Target, an N-acetyltransferase from Bacteroidota (possibly one domain of it): MNKEVILNEAEHRFEIQNPEGIAFVEFNLFRNGIVFTHTEVPPALEGNGLAGALAKHVLEYAKAQNWEVLPLCPYIKGYIDRHDEYKSISSLHREK

Starting binder, a nanobody (both chains are numbered sequentially): EVQLVESGGGLVQAGGSLRLSCVASGISGKRDAMAWYRQPPGNERDWVATIINEQTYAADSVKGRFTVSRDNAKNTLYLQMNSLEPEDTATYYCWDLDERIWGQGTLVTVSS

Backbone model:
């Protein structure tokens, strides 16, 4: 099973491609940040850790860019809930 | 440098409405991404709504009742709050997602 995350600029999403389908995280960019709007793993690919691999990849990418993250898709938000190292870049986890 | 100033807070009875304003001043570029947050008394600051370009997003707890909008000519962000509930009592802050700055807040108190 392929677990490599690639950027599909034309579709505005990060993808993991396999013969059984494409797992992906859709996004919109703004000047200094990124909105993650939808995460999907095809049923045939479920249970292989692909959503977690996507979440880690996209959050490390945003962190390296020093970007603000608005994690509107439930999976990415939940991932940040469980991984404190990303809370400082998240609009939904921002402390005062 | 950019400064954000909220206004429009006050005391309102449950079921009522308020419109909050957040005026941006200072060196102005495009303000593609702005948000409202709120801090209930004794609690952490919670996300309320965000506008990015022309797309809006809102927390489930306020969806259908609160509407974020803006007037670019006035450099003003708005939050229209309808059907207010006592649980909406909080200090409301605006946030510029690009500049990463907060306003000073405006207090909304909803009485039952």
């Amino acid at each position: 099973m392929n677990k490599e995350v690639i950027l599909n600029e034309a579709e505005h999403r990060f993808e993991i491609q396999n013969p059984e389908g494409i797992a992906f995280v859709e996004f919109n960019l703004f000047r200094n940040g990124i909105v993650f709007t939808h995460t999907e793993v095809p049923p045939a690919l479920e249970g292989n850790g692909l959503a977690g691999a996507l979440a880690k990849h996209v959050l490390e990418y945003a962190k390296a860019q020093n970007w603000e993250v608005l994690p509107l898709c439930p999976y990415i938000k939940g991932y940040i809930d469980r991984h404190d190292e990303y809370k400082s870049i998240s609009s939904l986890h921002r402390e005062k | 440098e950019v400064q954000l100033v909220e206004s429009g807070g006050g005391l309102v009875q449950a079921g009522g409405s308020l419109r909050l304003s957040c005026v941006a001043s200072g060196i102005s570029g495009k303000r593609d991404a702005m948000a409202w947050y709120r801090q209930p008394p004794g609690n952490e600051r919670d996300w309320v709504a965000t506008i990015i370009n022309e797309q809006t997003y809102a927390a489930d707890s306020v969806k259908g009742r609160f509407t974020v909008s803006r007037d670019n000519a006035k450099n003003t962000l708005y939050l229209q709050m309808n059907s207010l509930e006592p649980e909406d009592t909080a200090t409301y802050y605006c946030w510029d997602l690009d500049e990463r700055i907060w306003g000073q807040g405006t207090l909304v108190t909803v009485s039952s």

Every structure and outcome below was computed: a structure prediction model's interface score, not a laboratory assay, decided how each design compared with the template, meaning the best design so far.

### Design 1: T50W

The first substitution, made in the starting design, was T50→W in CDR2. Computed for T50→W: tighter binding to the target. The binder's T50 had rested against the target's L70 alone, whereas W50 covered L70, L72 and L92. Elsewhere, the binder's Y37 gained a hydrogen bond to S91, and I52 and L97 now also met L70. W95 lost its contact with R94. A broad, apolar tryptophan probably suits this leucine-rich patch better than a small, polar threonine. T50→W was carried forward.

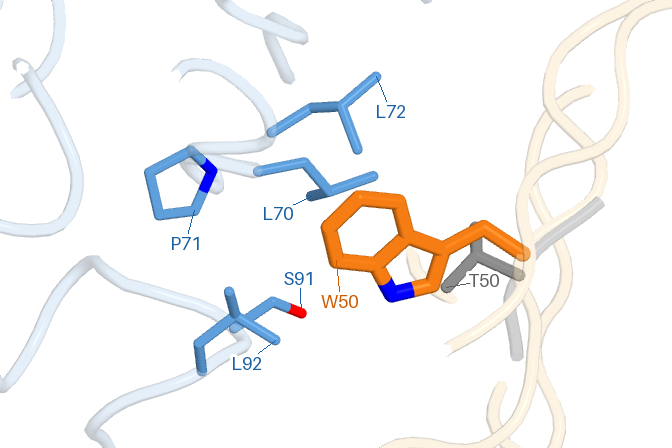
Close-up of T50→W, with the old side chain in gray, the new one in orange and target residues L70, P71, L72, S91 and L92 in blue. The close-ups each come from a single predicted structure, whose polar contacts are dashed; the text counts only contacts that most of the models share.

### Design 2: L97W

The next substitution, L97→W, fell in CDR3. When introduced into this binder, L97→W was predicted to improve binding to the target. L97 had lain against the target's F30, E68 and L70. W97 kept F30 and E68, exchanged L70 for S91, and its side chain formed a hydrogen bond to the backbone of R31. There were costs: Y37 lost its hydrogen bonding to S91, and W50 lost touch with L92. Tryptophan can combine apolar contact with a hydrogen bond, which leucine's side chain cannot, and this likely helped. L97→W joined the template.

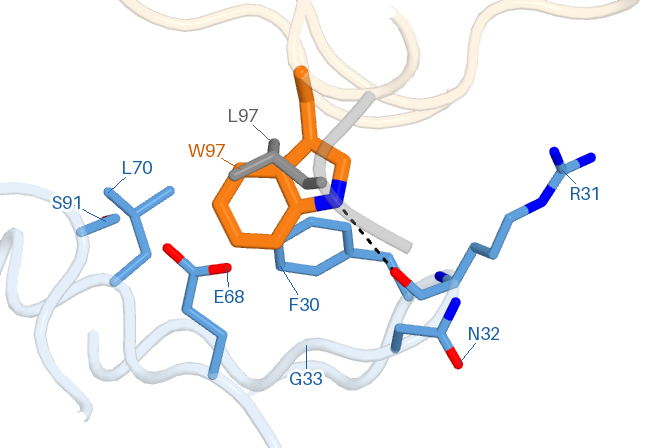
Close-up of L97→W, with target residues F30, R31, N32, G33, E68, L70 and S91.

### Design 3: W50T + N53G + W97P

Three substitutions were made together: W50→T and N53→G in CDR2, and W97→P in CDR3. For the binder carrying all three, the predicted association with the target was strongly disfavored relative to the template. W50 had covered L70 and L72, but T50 only grazed L72. N53 had made slight contact with L29 and F30, and G53 made none that lasted. P97 touched F30 and L70 but lost the hydrogen bond to R31's backbone. The binder also shifted on the target, and I52 left F30. Loss of two large aromatic side chains may explain much of this, but the design cannot divide the blame. The template stayed as it was.

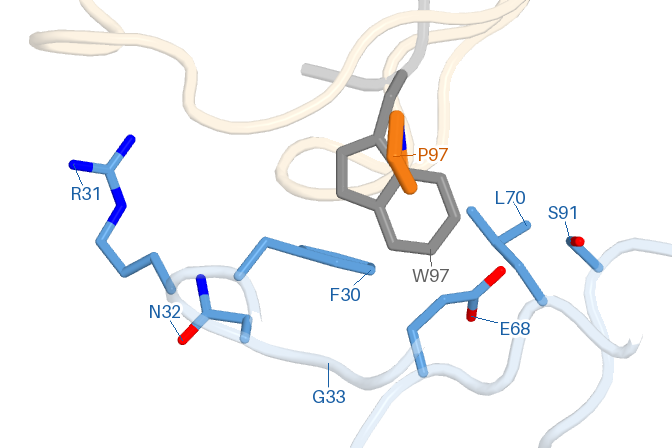
Close-up of W97→P, with target residues F30, R31, N32, G33, E68, L70 and S91.

### Design 4: A33M

A33→M changed a small CDR1 residue facing the target's F30. Computed for A33→M: much weaker binding to the target. The contacts alone do not show why, since M33 still met F30 and added R31. One possibility is that a long side chain is hard to accommodate here, so that the extra contact came at a price. A33 was kept.

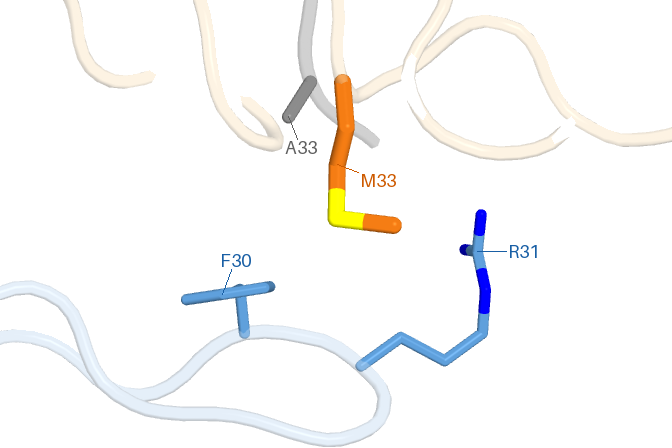
Close-up of A33→M, with target residues F30 and R31.

### Design 5: Y57W

Y57→W replaced one CDR2 aromatic with another. When introduced into this binder, Y57→W was predicted to leave binding to the target about the same. Y57 had a hydrogen bond to the target's N28 and lay against T37 and L72; W57 kept the latter two contacts but not the hydrogen bond. The binder's pose shifted, bringing I52 onto L72 and W97 onto G33, while W47 left L72 and W97 left S91. Retained aromatic contact and these exchanges may have offset the lost hydrogen bond. The template did not change.

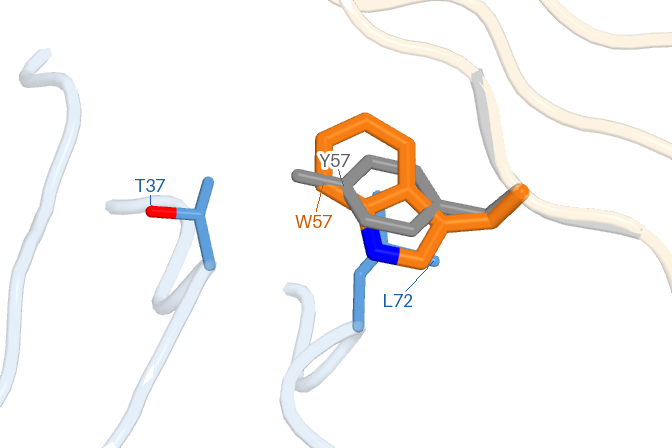
Close-up of Y57→W, the old binder laid onto the new pose, with target residues T37 and L72.

### Design 6: A33V

A33→V returned to the CDR1 position beside F30, this time with a modestly larger apolar side chain. For the binder carrying A33→V, the predicted association with the target was roughly on par with the template. V33 touched F30, just as A33 had, and no other contact changed. The small increase in apolar bulk was apparently tolerated without adding anything useful. A33 stayed in the template.

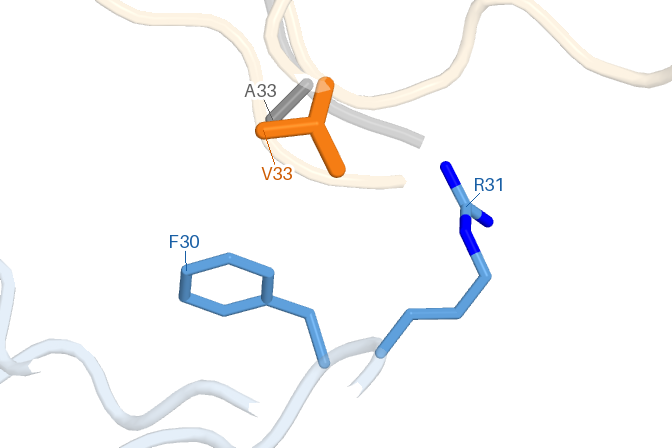
Close-up of A33→V, with target residues F30 and R31.

### Design 7: Y57R

Y57→R put a positive charge at the CDR2 position that met N28, T37 and L72. Computed for Y57→R: much weaker binding to the target. The hydrogen bond to N28 and the contacts with T37 and L72 could not be carried over to R57, whose placement the model left uncertain. A likely reason is that a charged side chain is a poor partner for the apolar L72. Y57 was retained.

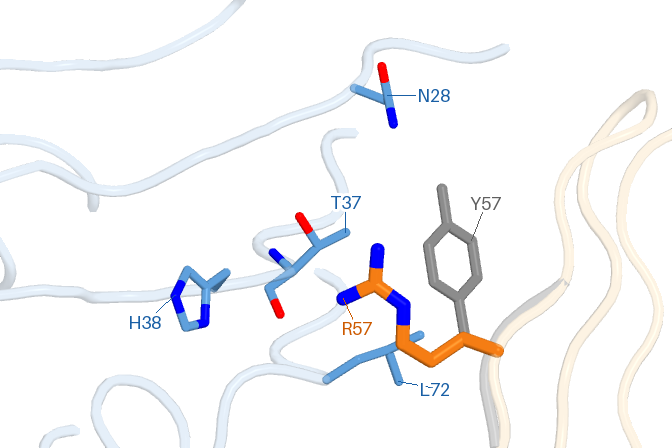
Close-up of Y57→R, the variant laid onto the earlier design's pose, with target residues N28, T37, H38 and L72.

### Design 8: R100I

R100→I removed a positive charge from CDR3. When introduced into this binder, R100→I was predicted to impair binding to the target severely. R100 had formed salt bridges with the target's E68 and E95, although it also sat near the similarly charged R94. I100 held no lasting contact with the target. With the rest of the binder unchanged, losing both salt bridges probably outweighed relief from R94. R100 remained in the template.

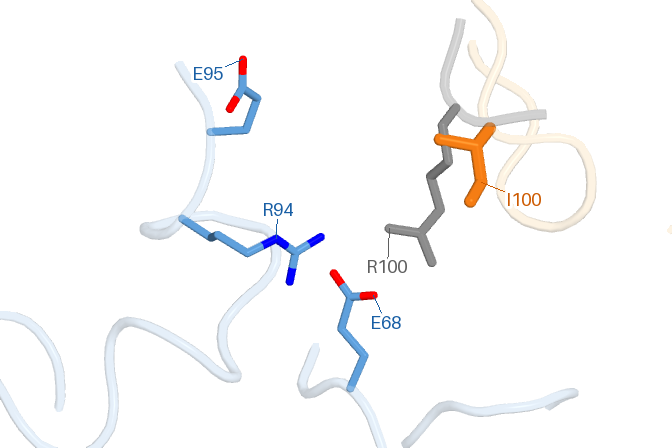
Close-up of R100→I, with target residues E68, R94 and E95.

### Design 9: I52E

I52→E exchanged an apolar CDR2 side chain for a negatively charged one. For the binder carrying I52→E, the predicted association with the target was strongly disfavored relative to the template. I52 had rested against F30 and V35; E52 reached only F30. The pose shifted, and Y37 gained contacts with L70 and L92 and a hydrogen bond to S91, but W47 lost L92, Y57 lost T37 and W97 lost S91. A charge is probably unwelcome in such apolar surroundings. I52 was kept.

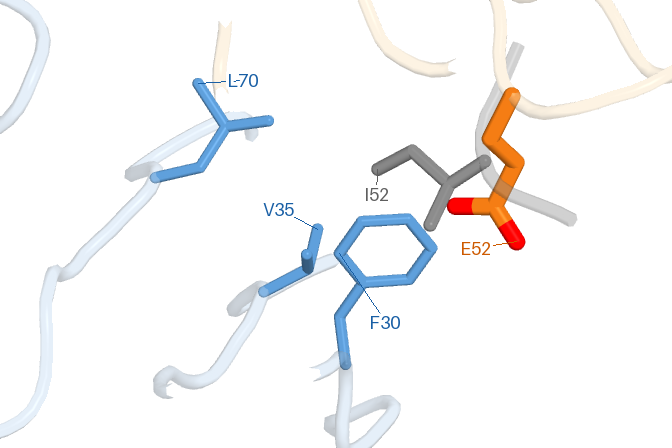
Close-up of I52→E, with target residues F30, V35 and L70.

### Design 10: W95E + D98V + R100D

Three CDR3 substitutions were combined: W95→E, D98→V and R100→D. Computed for the combination: far tighter binding to the target. The binder's W95 had leaned on the target's E95, whereas the binder's new E95 formed a salt bridge with K96. D98 gave up a salt bridge with R31, and V98 instead met F30, R31 and N32. R100's salt bridges with E68 and the target's E95 disappeared, and D100 made no lasting contact. As the pose shifted, I52 reached N28 and L72, and W97 gained a backbone hydrogen bond to N32. The new charge pair and apolar contact may both have contributed, but the three effects were not separated. All three substitutions entered the template.

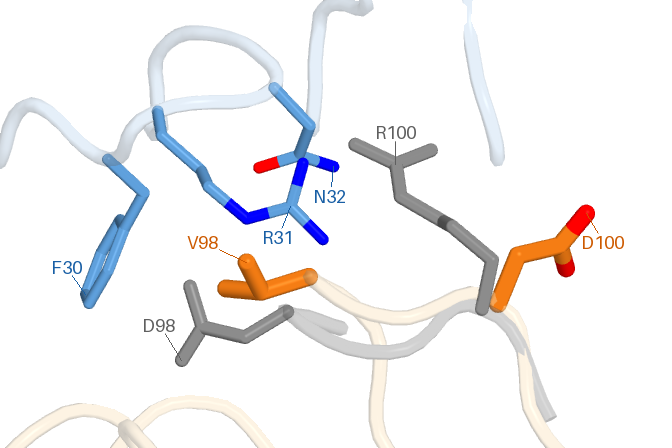
Close-up of D98→V and R100→D, the old binder laid onto the new pose, with target residues F30, R31 and N32.

### Design 11: D32F + E95D + V98H

This design joined D32→F in CDR1 with E95→D and V98→H in CDR3. When introduced into this binder, the three together were predicted to impair binding to the target severely. D32 had made only slight contact with F30, E95 had paired with K96, and V98 had met F30, R31 and N32. None of the replacements could be placed reliably, so their contacts offer no explanation, and no single substitution can be blamed. The template was unchanged.

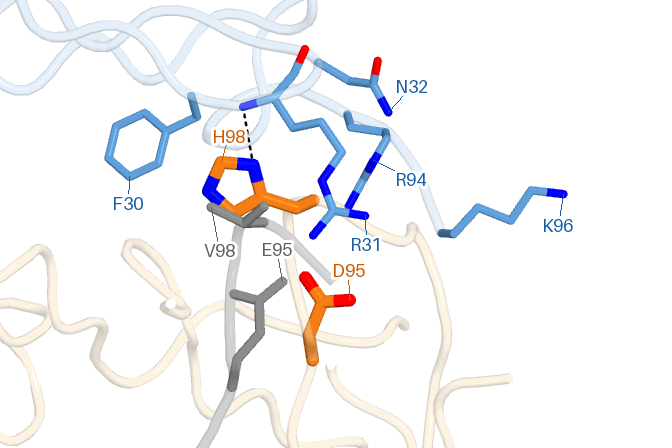
Close-up of V98→H and E95→D, with target residues F30, R31, N32, R94 and K96.

### Design 12: W97F

W97→F kept an aromatic ring in CDR3 but made it smaller. For the binder carrying W97→F, the predicted association with the target was strongly disfavored relative to the template. W97 had touched F30, N32, G33, I34, V35, E68 and L70, with hydrogen bonds to S91 and, through its backbone, to N32. F97 kept only F30, E68 and L70. I52 also left N28 and L72, and the binder's E95 came near the like-charged E68. Phenylalanine's smaller, purely hydrocarbon side chain probably could not replace tryptophan's reach and hydrogen bonding. W97 stayed.

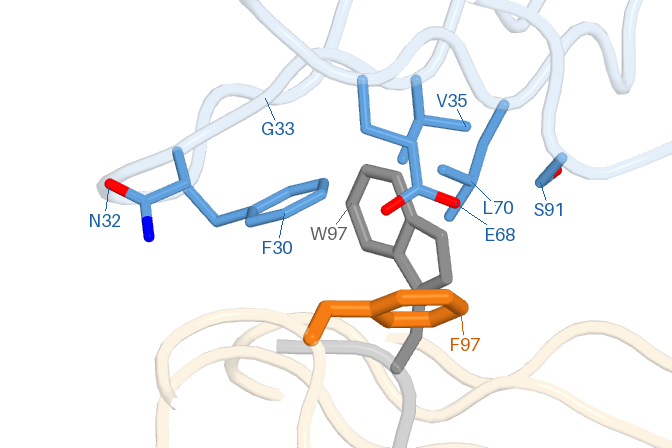
Close-up of W97→F, with target residues F30, N32, G33, V35, E68, L70 and S91.

### Design 13: Y57I

Y57→I replaced the CDR2 aromatic with a smaller apolar side chain. Computed for Y57→I: nearly unaltered binding to the target. In this template Y57 touched only L72, and I57 did the same. N53 gained a hydrogen bond to N28 and Q55 met T37, while W47 lost L92. Apolar contact with L72 seems to have been enough, with or without a ring. Y57 remained.

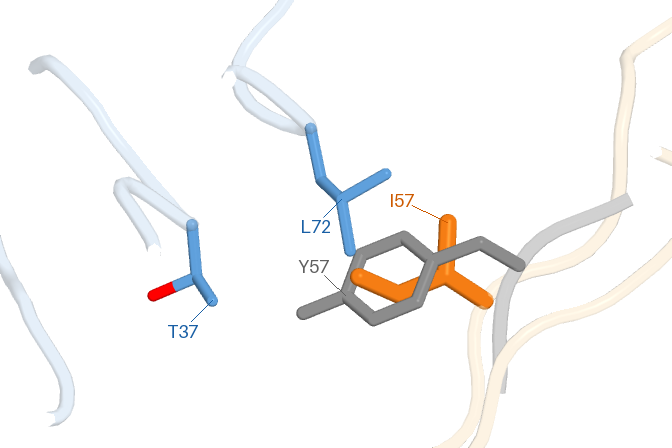
Close-up of Y57→I, with target residues T37 and L72.

### Design 14: A33Q

A33→Q placed a longer, polar side chain in CDR1, opposite F30. When introduced into this binder, A33→Q was predicted to impair binding to the target severely. A33 had rested on F30, but the model could not settle where Q33 belonged. Its length, its polarity or both may suit this apolar contact poorly. A33 was kept.

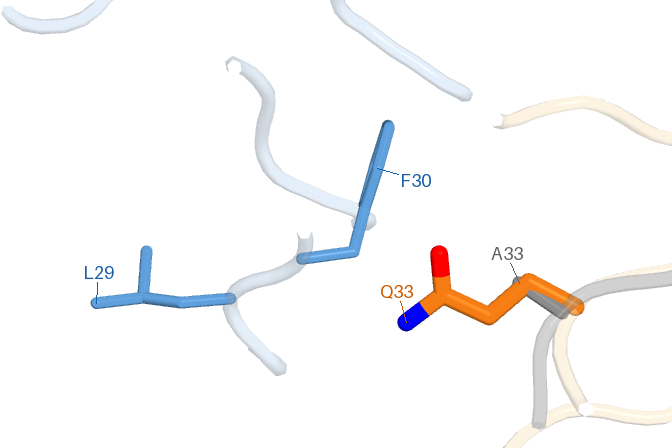
Close-up of A33→Q, with target residues L29 and F30.

### Design 15: W50T

W50→T restored the original CDR2 residue in the improved template, this time alone. For the binder carrying W50→T, the predicted association with the target was strongly disfavored relative to the template. W50 had covered L70 and L72; T50 had no dependable placement. The likely loss is the broad apolar surface that threonine cannot supply. W50 was retained.

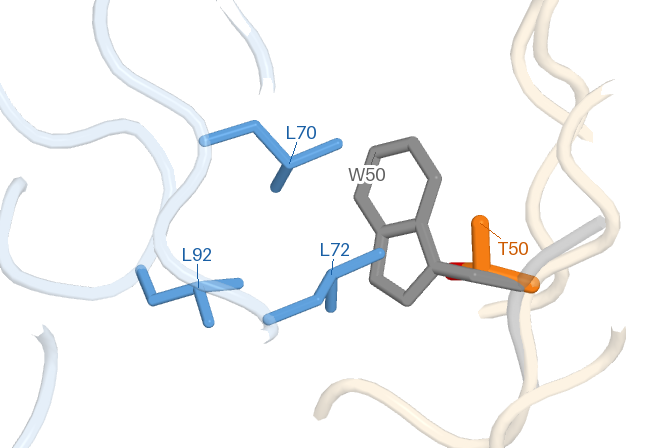
Close-up of W50→T, the variant laid onto the earlier design's pose, with target residues L70, L72 and L92.

### Design 16: V98Y

V98→Y introduced a larger aromatic side chain in CDR3. Computed for V98→Y: much weaker binding to the target. V98 had met F30, R31 and N32, but Y98 kept only R31. I52 lost N28 and L72, and W97 lost its backbone hydrogen bond to N32. In return, W47 met L72, Y57 bonded to N28 and W97 touched S91. Tyrosine's size probably disturbed a compact fit. V98 stayed.

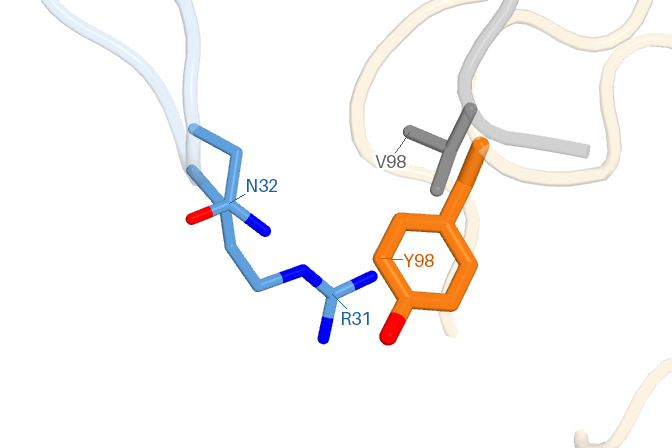
Close-up of V98→Y, the old binder laid onto the new pose, with target residues R31 and N32.

### The best design

The best design overall was the one from design 10, carrying T50→W, L97→W, W95→E, D98→V and R100→D relative to the start. It was predicted to bind far better than the starting binder, with a confidently modelled interface: EVQLVESGGGLVQAGGSLRLSCVASGISGKRDAMAWYRQPPGNERDWVAWIINEQTYAADSVKGRFTVSRDNAKNTLYLQMNSLEPEDTATYYCEDWVEDIWGQGTLVTVSS

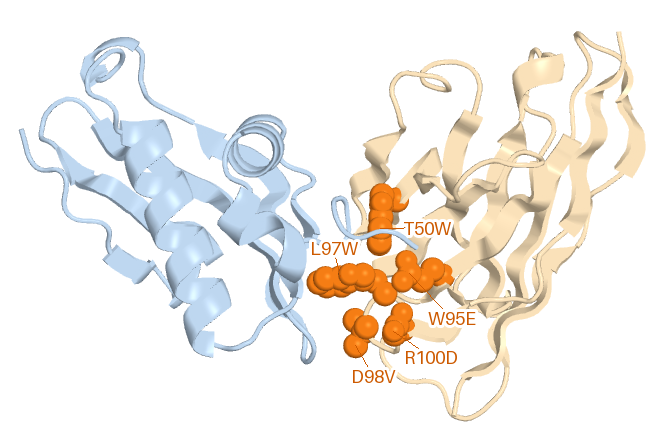
The whole final complex, with the target in pale blue, the binder in pale orange and the side chains that differ from the start as orange spheres.

### What this target wants from a binder

The predictions favor a binder that covers the apolar surface around F30, V35, L70 and L72 and places charge only at its edges. Two tryptophans carry much of this interface. At position 50, tryptophan spans the leucines, and threonine fell far short even when tested alone. At position 97, tryptophan outperformed both leucine and phenylalanine, consistent with a need for size and hydrogen bonding together.

Around them, fit matters more than bulk. Position 33 favors a small apolar residue: alanine and valine were about equal, while methionine and glutamine were far worse. Position 52 favors isoleucine over glutamate. Position 57 accepts tyrosine, tryptophan or isoleucine, but not arginine. At position 98, valine is favored over tyrosine; histidine was tried only in company, so its own effect is unknown.

Charge should answer charge. Glutamate at position 95 can pair with the target's K96, and E99 with R31, although the benefit of E95 was never isolated. Position 100 depends on context: replacing arginine with isoleucine was costly in the earlier template, yet aspartate belonged to the successful trio despite making no lasting contact. What to avoid, on these predictions, is charge against the apolar patch, long side chains at position 33, and trimming either tryptophan.